Scientist: The target is a histone acetyltransferase from Pseudomonas, or possibly one domain of it: MVDSSSITYVLHYSPAPDECQGSRTSPLHLINGLQDTHSYQRLYREIGGEWGWGRQRDWQPMQWAQHLSKPDIQGWIMYWAGQANGFFELRRQQDESVEIYYFGVAKALQGQGLGHALIQHAVTAAKAMTKKTIWLKTSSTDHPAALGLYLRAGFKVMRVVPKDTPLQGAEPCTFHVRP

The starting minibinder is: SKNNEVAPLAVITAFEAEQEGIISEKKADKYYAILHEKIKGADEKDKKLIKLLSLIENGNKKEALKLIEKIVKSN

Modelled complex:
């Protein structure tokens, strides 16, 4: 049940030039989601089910394949210990920014540092899709460790909006600066 | 509501404390998880939350962090 007081953090990837991003991207076994749409479907349902992701829950593998074939969409699956157990999805928006739209690691593997490696790979892939802003949003009702993960990865909170506020890209449609 | 305004500012304050080494990564993650729930559920007229917002807006980060820790402990 979504509380009407819930909020969404909008974060932009904006590491400081001298910020110690000391960890290099750790190697991960990543596969394009088109190569395994059944696992992509399962990961969406398994990971998203805990946090109320439901819009695409009833999609079948063919619907996922059609979606992931779009040029503005990239889905990637993380394999660890021979099993598909994490994923992210990137979407280029109309303003040419790239949103990390879905991101998650299977519950059994949380707390092992794989999220830190996976978000670094997501940013790397997003940089290949755009020269503009890389951003994401996360709700106050998502995994409690998610915000800390993103902040440590070099994302900064740019604004806070009520949950379910429609967003068309990284920047608000209207912008006023008071004297 | 003011609670929705205060919660993200409190989280940012805790993150800055983590980056400065004042609190550990593990403690900071605990604060992120607890702070939002505590602030979301509080009365809009809660004096600690009103004071917290004022401290953050005025740049009194050390005082804000002390109050954040008190809020986290107030079970």

Colleague: All structures and binding changes here are computed rather than measured, and each outcome reflects how a structure prediction model rates that variant's interface.

Scientist: Take A33P first. The binder's A33, in helix 2, rests against target P144. What does proline do there?

Colleague: Predicted binding is reduced, so the starting design remains the reference. The model cannot place the mutant reliably. Proline lacks the backbone NH that a helix uses for hydrogen bonding, and may distort this stretch.

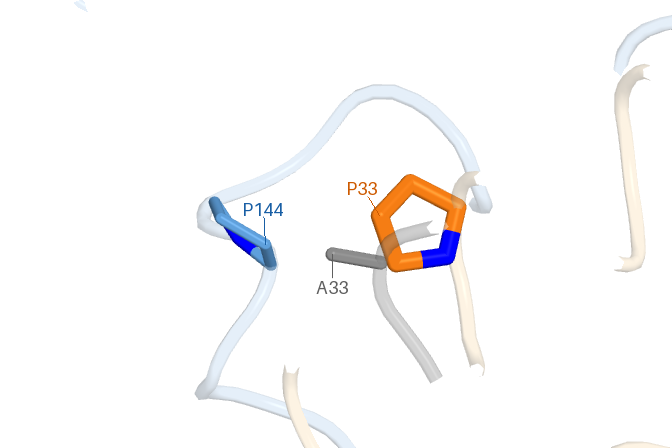
A33P beside target P144, with the old side chain in gray, the new one in orange and target residues in blue. These views use one predicted model apiece and draw its polar contacts as dashes; the text follows the consensus of the predictions, so the two can differ.

Scientist: What about F15S with D29W? The binder's F15, in helix 1, packs against target L151 and R152, while its D29, in helix 2, forms a salt bridge with that arginine.

Colleague: The modelled interaction gets much weaker, with no dependable pose. Serine gives up the aromatic surface and tryptophan gives up the negative charge. Either could be responsible.

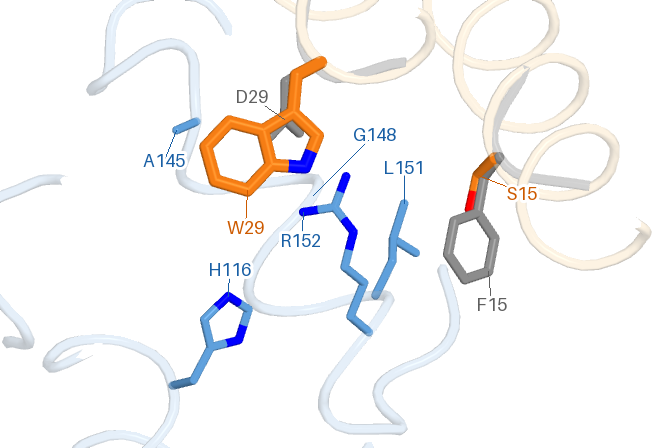
F15S and D29W laid onto the earlier pose, with target residues including G148, L151 and R152.

Scientist: And A7E with H36P? The binder's A7, in helix 1, only grazes target Y9, and its H36, in helix 2, lies against target I7 and S140.

Colleague: This mutant outperforms the start in silico and becomes the reference. The binder's E7 reaches target I7 and hydrogen-bonds to Y9, while P36 just brushes S140. A carboxylate is a good partner for a tyrosine hydroxyl, which could explain the gain, though the two mutations arrive together.

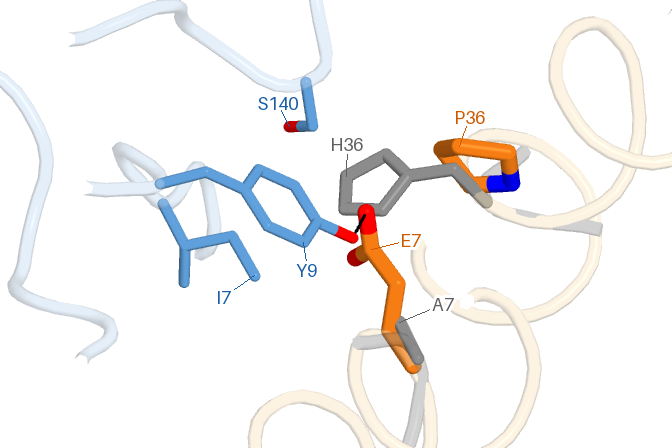
A7E and H36P with target I7, Y9 and S140.

Scientist: The binder's N4, early in helix 1, now hydrogen-bonds to the backbone of target S5 and touches I7. How does N4L fare?

Colleague: Predicted affinity decreases. Leucine makes no consistent contact with the target. It is close to asparagine in size, but its side chain cannot hydrogen-bond, which probably matters next to exposed backbone.

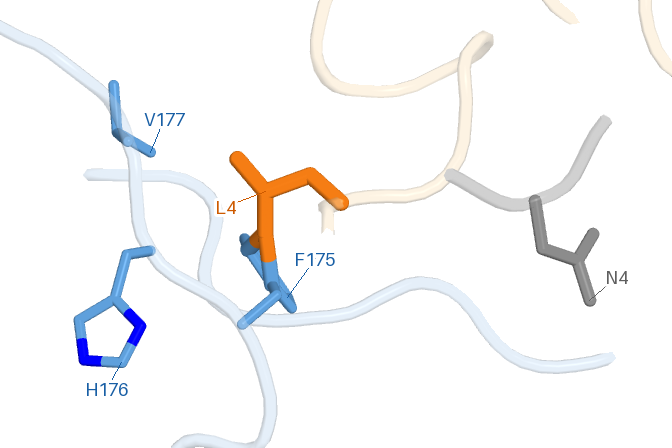
N4L with target F175, H176 and V177, the old binder laid onto the new pose.

Scientist: The binder's P8, also in helix 1, sits against target I7, Y9 and V160. What happens with P8W?

Colleague: Predicted binding is sharply reduced, and the model finds no convincing arrangement. Those strand residues offer a largely hydrophobic surface, but a broad, rigid indole may be too bulky to fit against it.

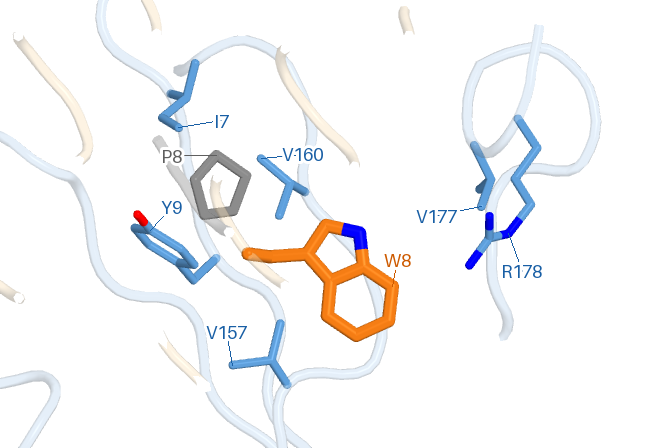
P8W among target residues including I7, Y9, V157 and V160.

Scientist: How about E7M, replacing the binder glutamate that touches target I7 and hydrogen-bonds to Y9?

Colleague: It underperforms the reference in silico. Methionine keeps the contact with I7 but loses the bond to Y9. Since the side chains have similar reach, the polar tip seems to be what glutamate adds.

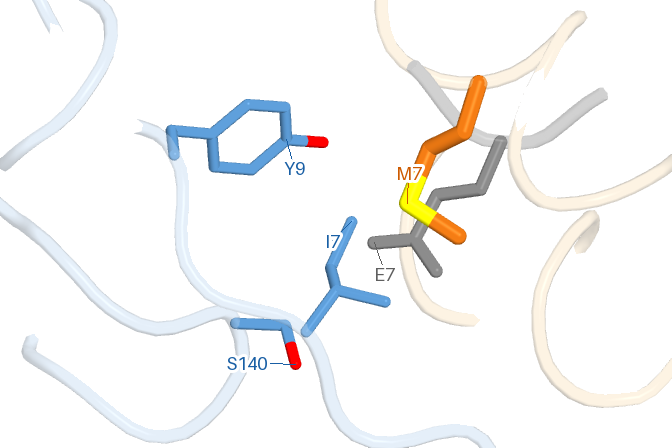
E7M with target I7, Y9 and S140.

Scientist: Consider P8L with E25K. The binder's P8 contacts target I7, Y9 and V160, and its E25, in helix 2, lies along target R152 and forms a salt bridge with it.

Colleague: The modelled interaction gets far weaker, and the pose is uncertain. Lysine puts a positive charge beside the arginine, and branched leucine may fit poorly in the proline's place. The pair doesn't tell us which matters more.

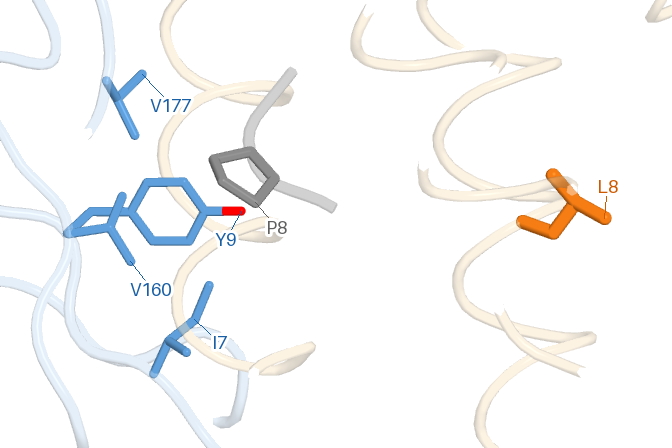
P8L laid onto the earlier pose, with target I7, Y9, V160 and V177.

Scientist: What does N4P do? Again, the binder's asparagine bonds to the backbone of target S5 and touches I7.

Colleague: Predicted affinity decreases steeply, leaving no reliable pose. Like leucine, proline cannot supply the side-chain hydrogen bond. It also constrains the backbone, which might account for the larger loss.

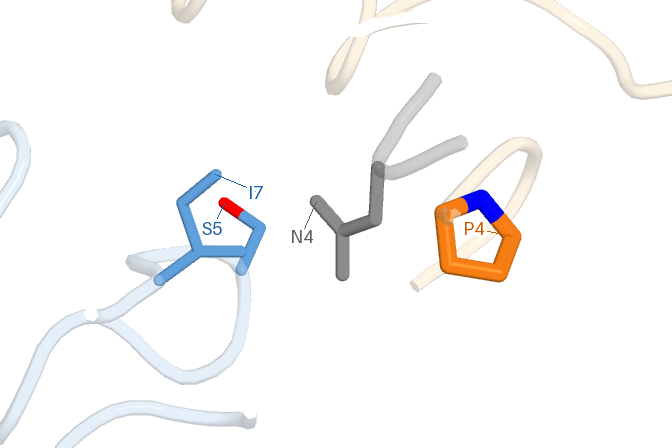
N4P with target S5 and I7.

Scientist: The binder's Y32, in helix 2, lies over target G148 and L151. What comes of Y32Q?

Colleague: It underperforms by a wide margin in silico, and its placement is unclear. Glycine has no side chain, so it leaves a flat patch on the target helix that a ring can cover. Flexible, polar glutamine probably covers it poorly.

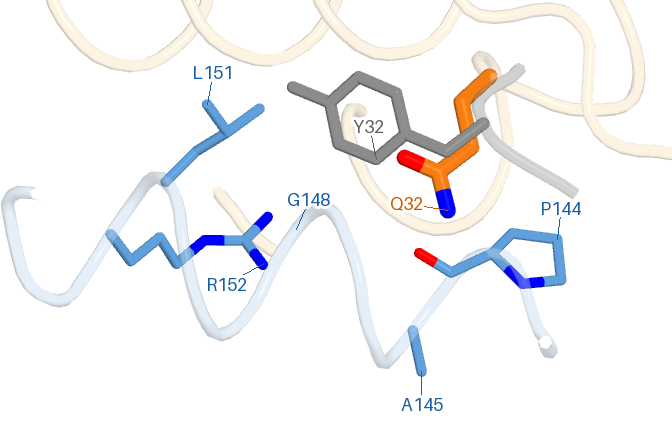
Y32Q with target residues including G148, L151 and R152.

Scientist: Suppose Y32F is combined with E7K. These replace the binder's tyrosine over target G148 and L151, and its glutamate at target I7 and Y9.

Colleague: Predicted binding is reduced. The binder shifts, with K7 hydrogen-bonding to the backbone of target S140 and F32 lying against G148 and R152. The ring still covers the glycine, so I suspect the lost bond to Y9, but this mutant alone cannot establish that.

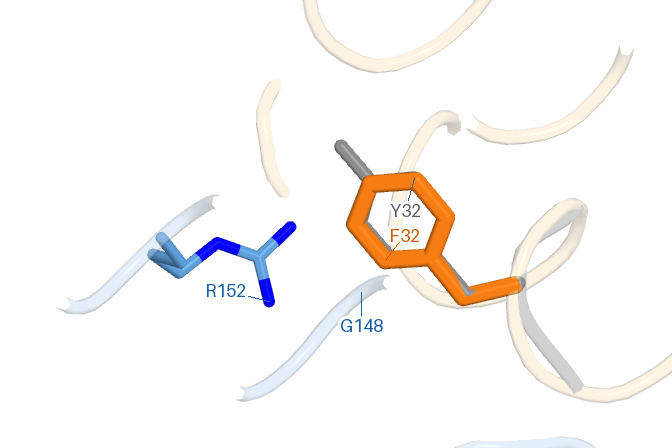
Y32F with target G148 and R152, the old binder laid onto the new pose.

Scientist: Then what about E7K alone, at that same contact with target I7 and Y9?

Colleague: The modelled interaction gets much weaker than the reference's, and no trustworthy pose emerges. Lysine reverses the charge and cannot accept a hydrogen bond from the tyrosine. Y32F apparently softens the loss caused by E7K, though that doesn't show it would help alone.

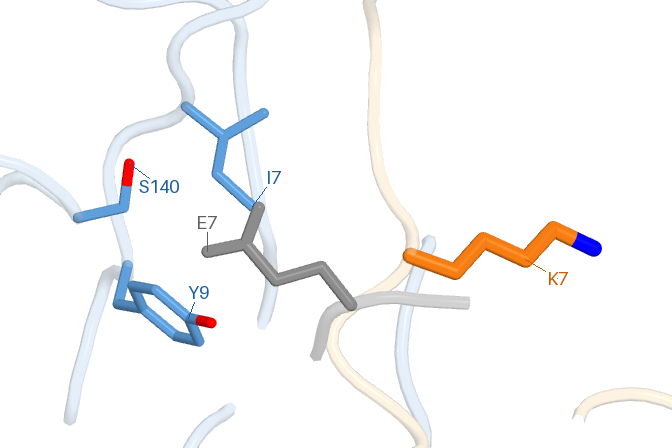
E7K laid onto the earlier pose, with target I7, Y9 and S140.

Scientist: And E7R, with arginine taking over from the binder glutamate beside target I7 and Y9?

Colleague: Predicted affinity decreases. R7 still touches target I7 but makes no bond to Y9. The pose also moves: the binder's N4 loses its bond to S5, and both N4 and P8 come away from I7. As with methionine and lysine, the lack of a good hydrogen-bond acceptor is a plausible cause.

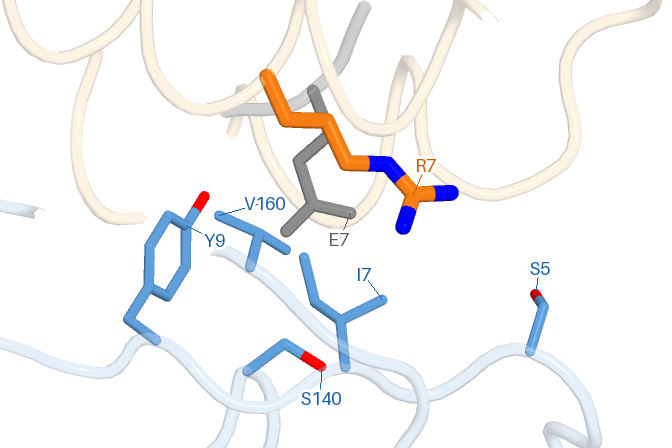
E7R with target residues including S5, I7 and Y9.

Scientist: What about E7D with F15M? The binder's E7 engages target I7 and Y9, and its F15 rests on L151 and R152.

Colleague: Predicted binding is greatly reduced, and the model doesn't settle on a pose. Aspartate keeps the charge but may be too short to reach Y9, while methionine stays hydrophobic but lacks a flat ring. I can't separate their effects.

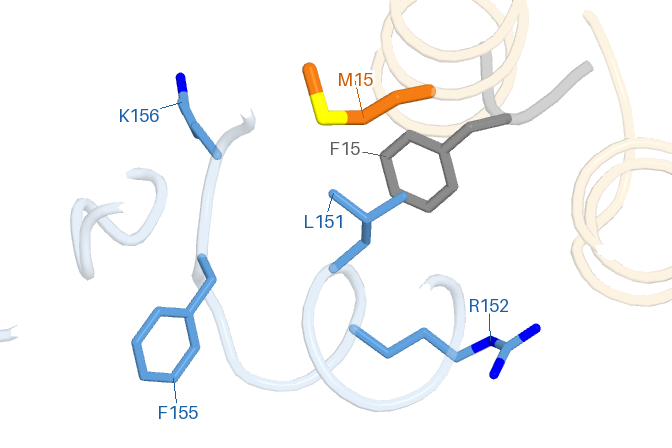
F15M with target L151, R152, F155 and K156.

Scientist: The binder's A14, in helix 1, has no consistent contact with the target. Does A14V change anything?

Colleague: Predicted binding is improved, and this mutant is the new reference. Valine has no regular target contact either, but the binder's L9 now packs against target V177. The effect may be indirect, and the contacts don't explain how it arises.

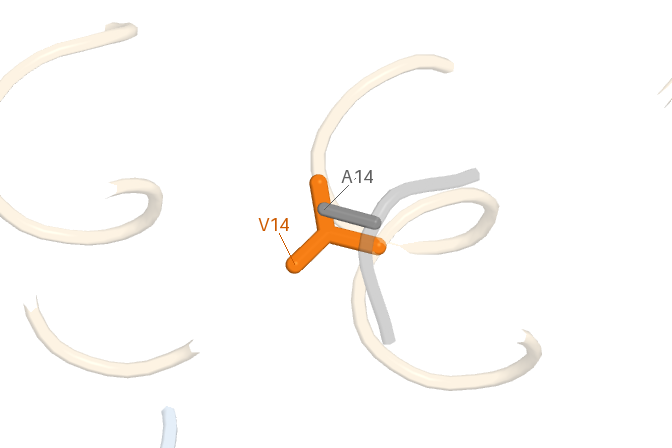
A14V, with no target residue near enough to be drawn.

Scientist: In this reference, the binder's P8 touches target I7, Y9, V160 and F175. How does P8K do?

Colleague: Predicted affinity increases substantially, so it takes over as the reference. K8 lies against target V157 and V160, and the pose shifts. The binder's N4 and E7 now reach V160, and its Y32 reaches L147. Meanwhile, its N4 leaves target I7, its L9 leaves V177 and its I12 leaves V157.

Lysine's slender, flexible chain can likely lie along the valines while keeping its charge in water, which neither tryptophan nor leucine offers. Removing proline may also relax the helix, though that was not enough in the earlier mutants.

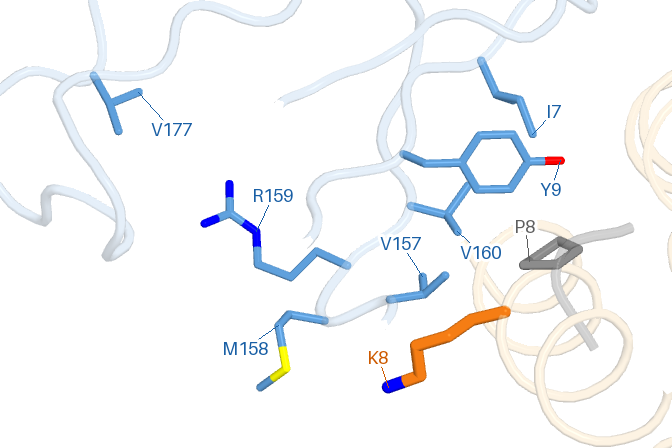
P8K with target residues including Y9, V157 and V160.

Scientist: And K8W, replacing the binder lysine that lies on target V157 and V160?

Colleague: The modelled interaction gets far weaker, with no credible pose, so lysine stays. Tryptophan has now lost out to both proline and lysine here, which suggests that the site has little room for a large ring.

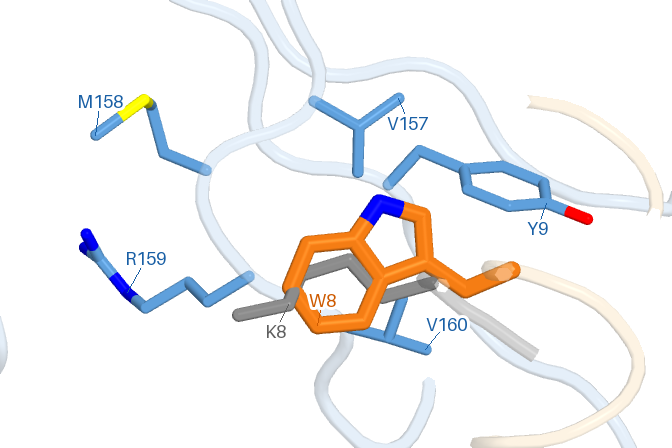
K8W with target residues including Y9, V157 and V160.

Scientist: Which design comes out best overall?

Colleague: The one carrying A7E, P8K, A14V and H36P. It far outperforms the start in silico, and its interface is predicted with confidence.

Its sequence is: SKNNEVEKLAVITVFEAEQEGIISEKKADKYYAILPEKIKGADEKDKKLIKLLSLIENGNKKEALKLIEKIVKSN

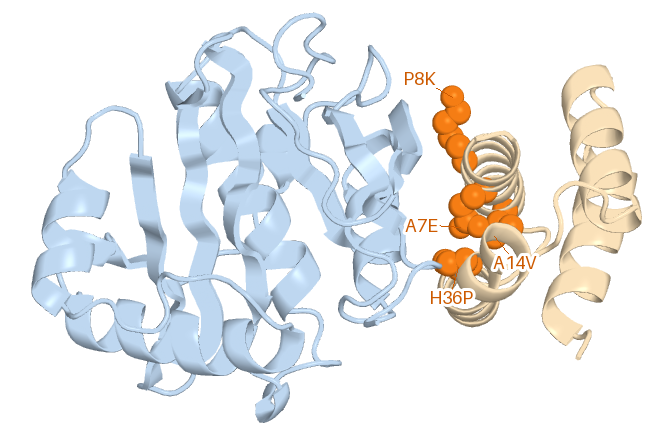
The whole final complex, with the target in pale blue, the binder in pale orange and the side chains that differ from the start as orange spheres.

Scientist: So what does this target want from a binder?

Colleague: On the target's strands, the predictions favor glutamate at binder position 7, hydrogen-bonding to Y9 and packing against I7 and V160. At position 8 they favor lysine, lying along V157 and V160. Asparagine is preferred at position 4 over leucine or proline, although those comparisons predate its move to V160.

On the target's helix, they favor an aromatic ring at binder position 32 over L147, G148 and L151. The binder's F15 covers L151 and R152, and its acidic E18, E25 and D29 form salt bridges with R152. These look worth keeping, though F15, E25 and D29 change only in paired mutations and E18 is untested.

The binder's V11 adds packing against target Y9 and L147, its P36 against I7 and S140, and its K40 against S5, but their separate contributions are unknown. Valine is favored at position 14 without any direct contact.

The predictions argue against methionine or a positive charge at binder position 7, tryptophan at 8, glutamine at 32 and proline at 33. They also suggest caution about removing the ring or the negative charges around target R152.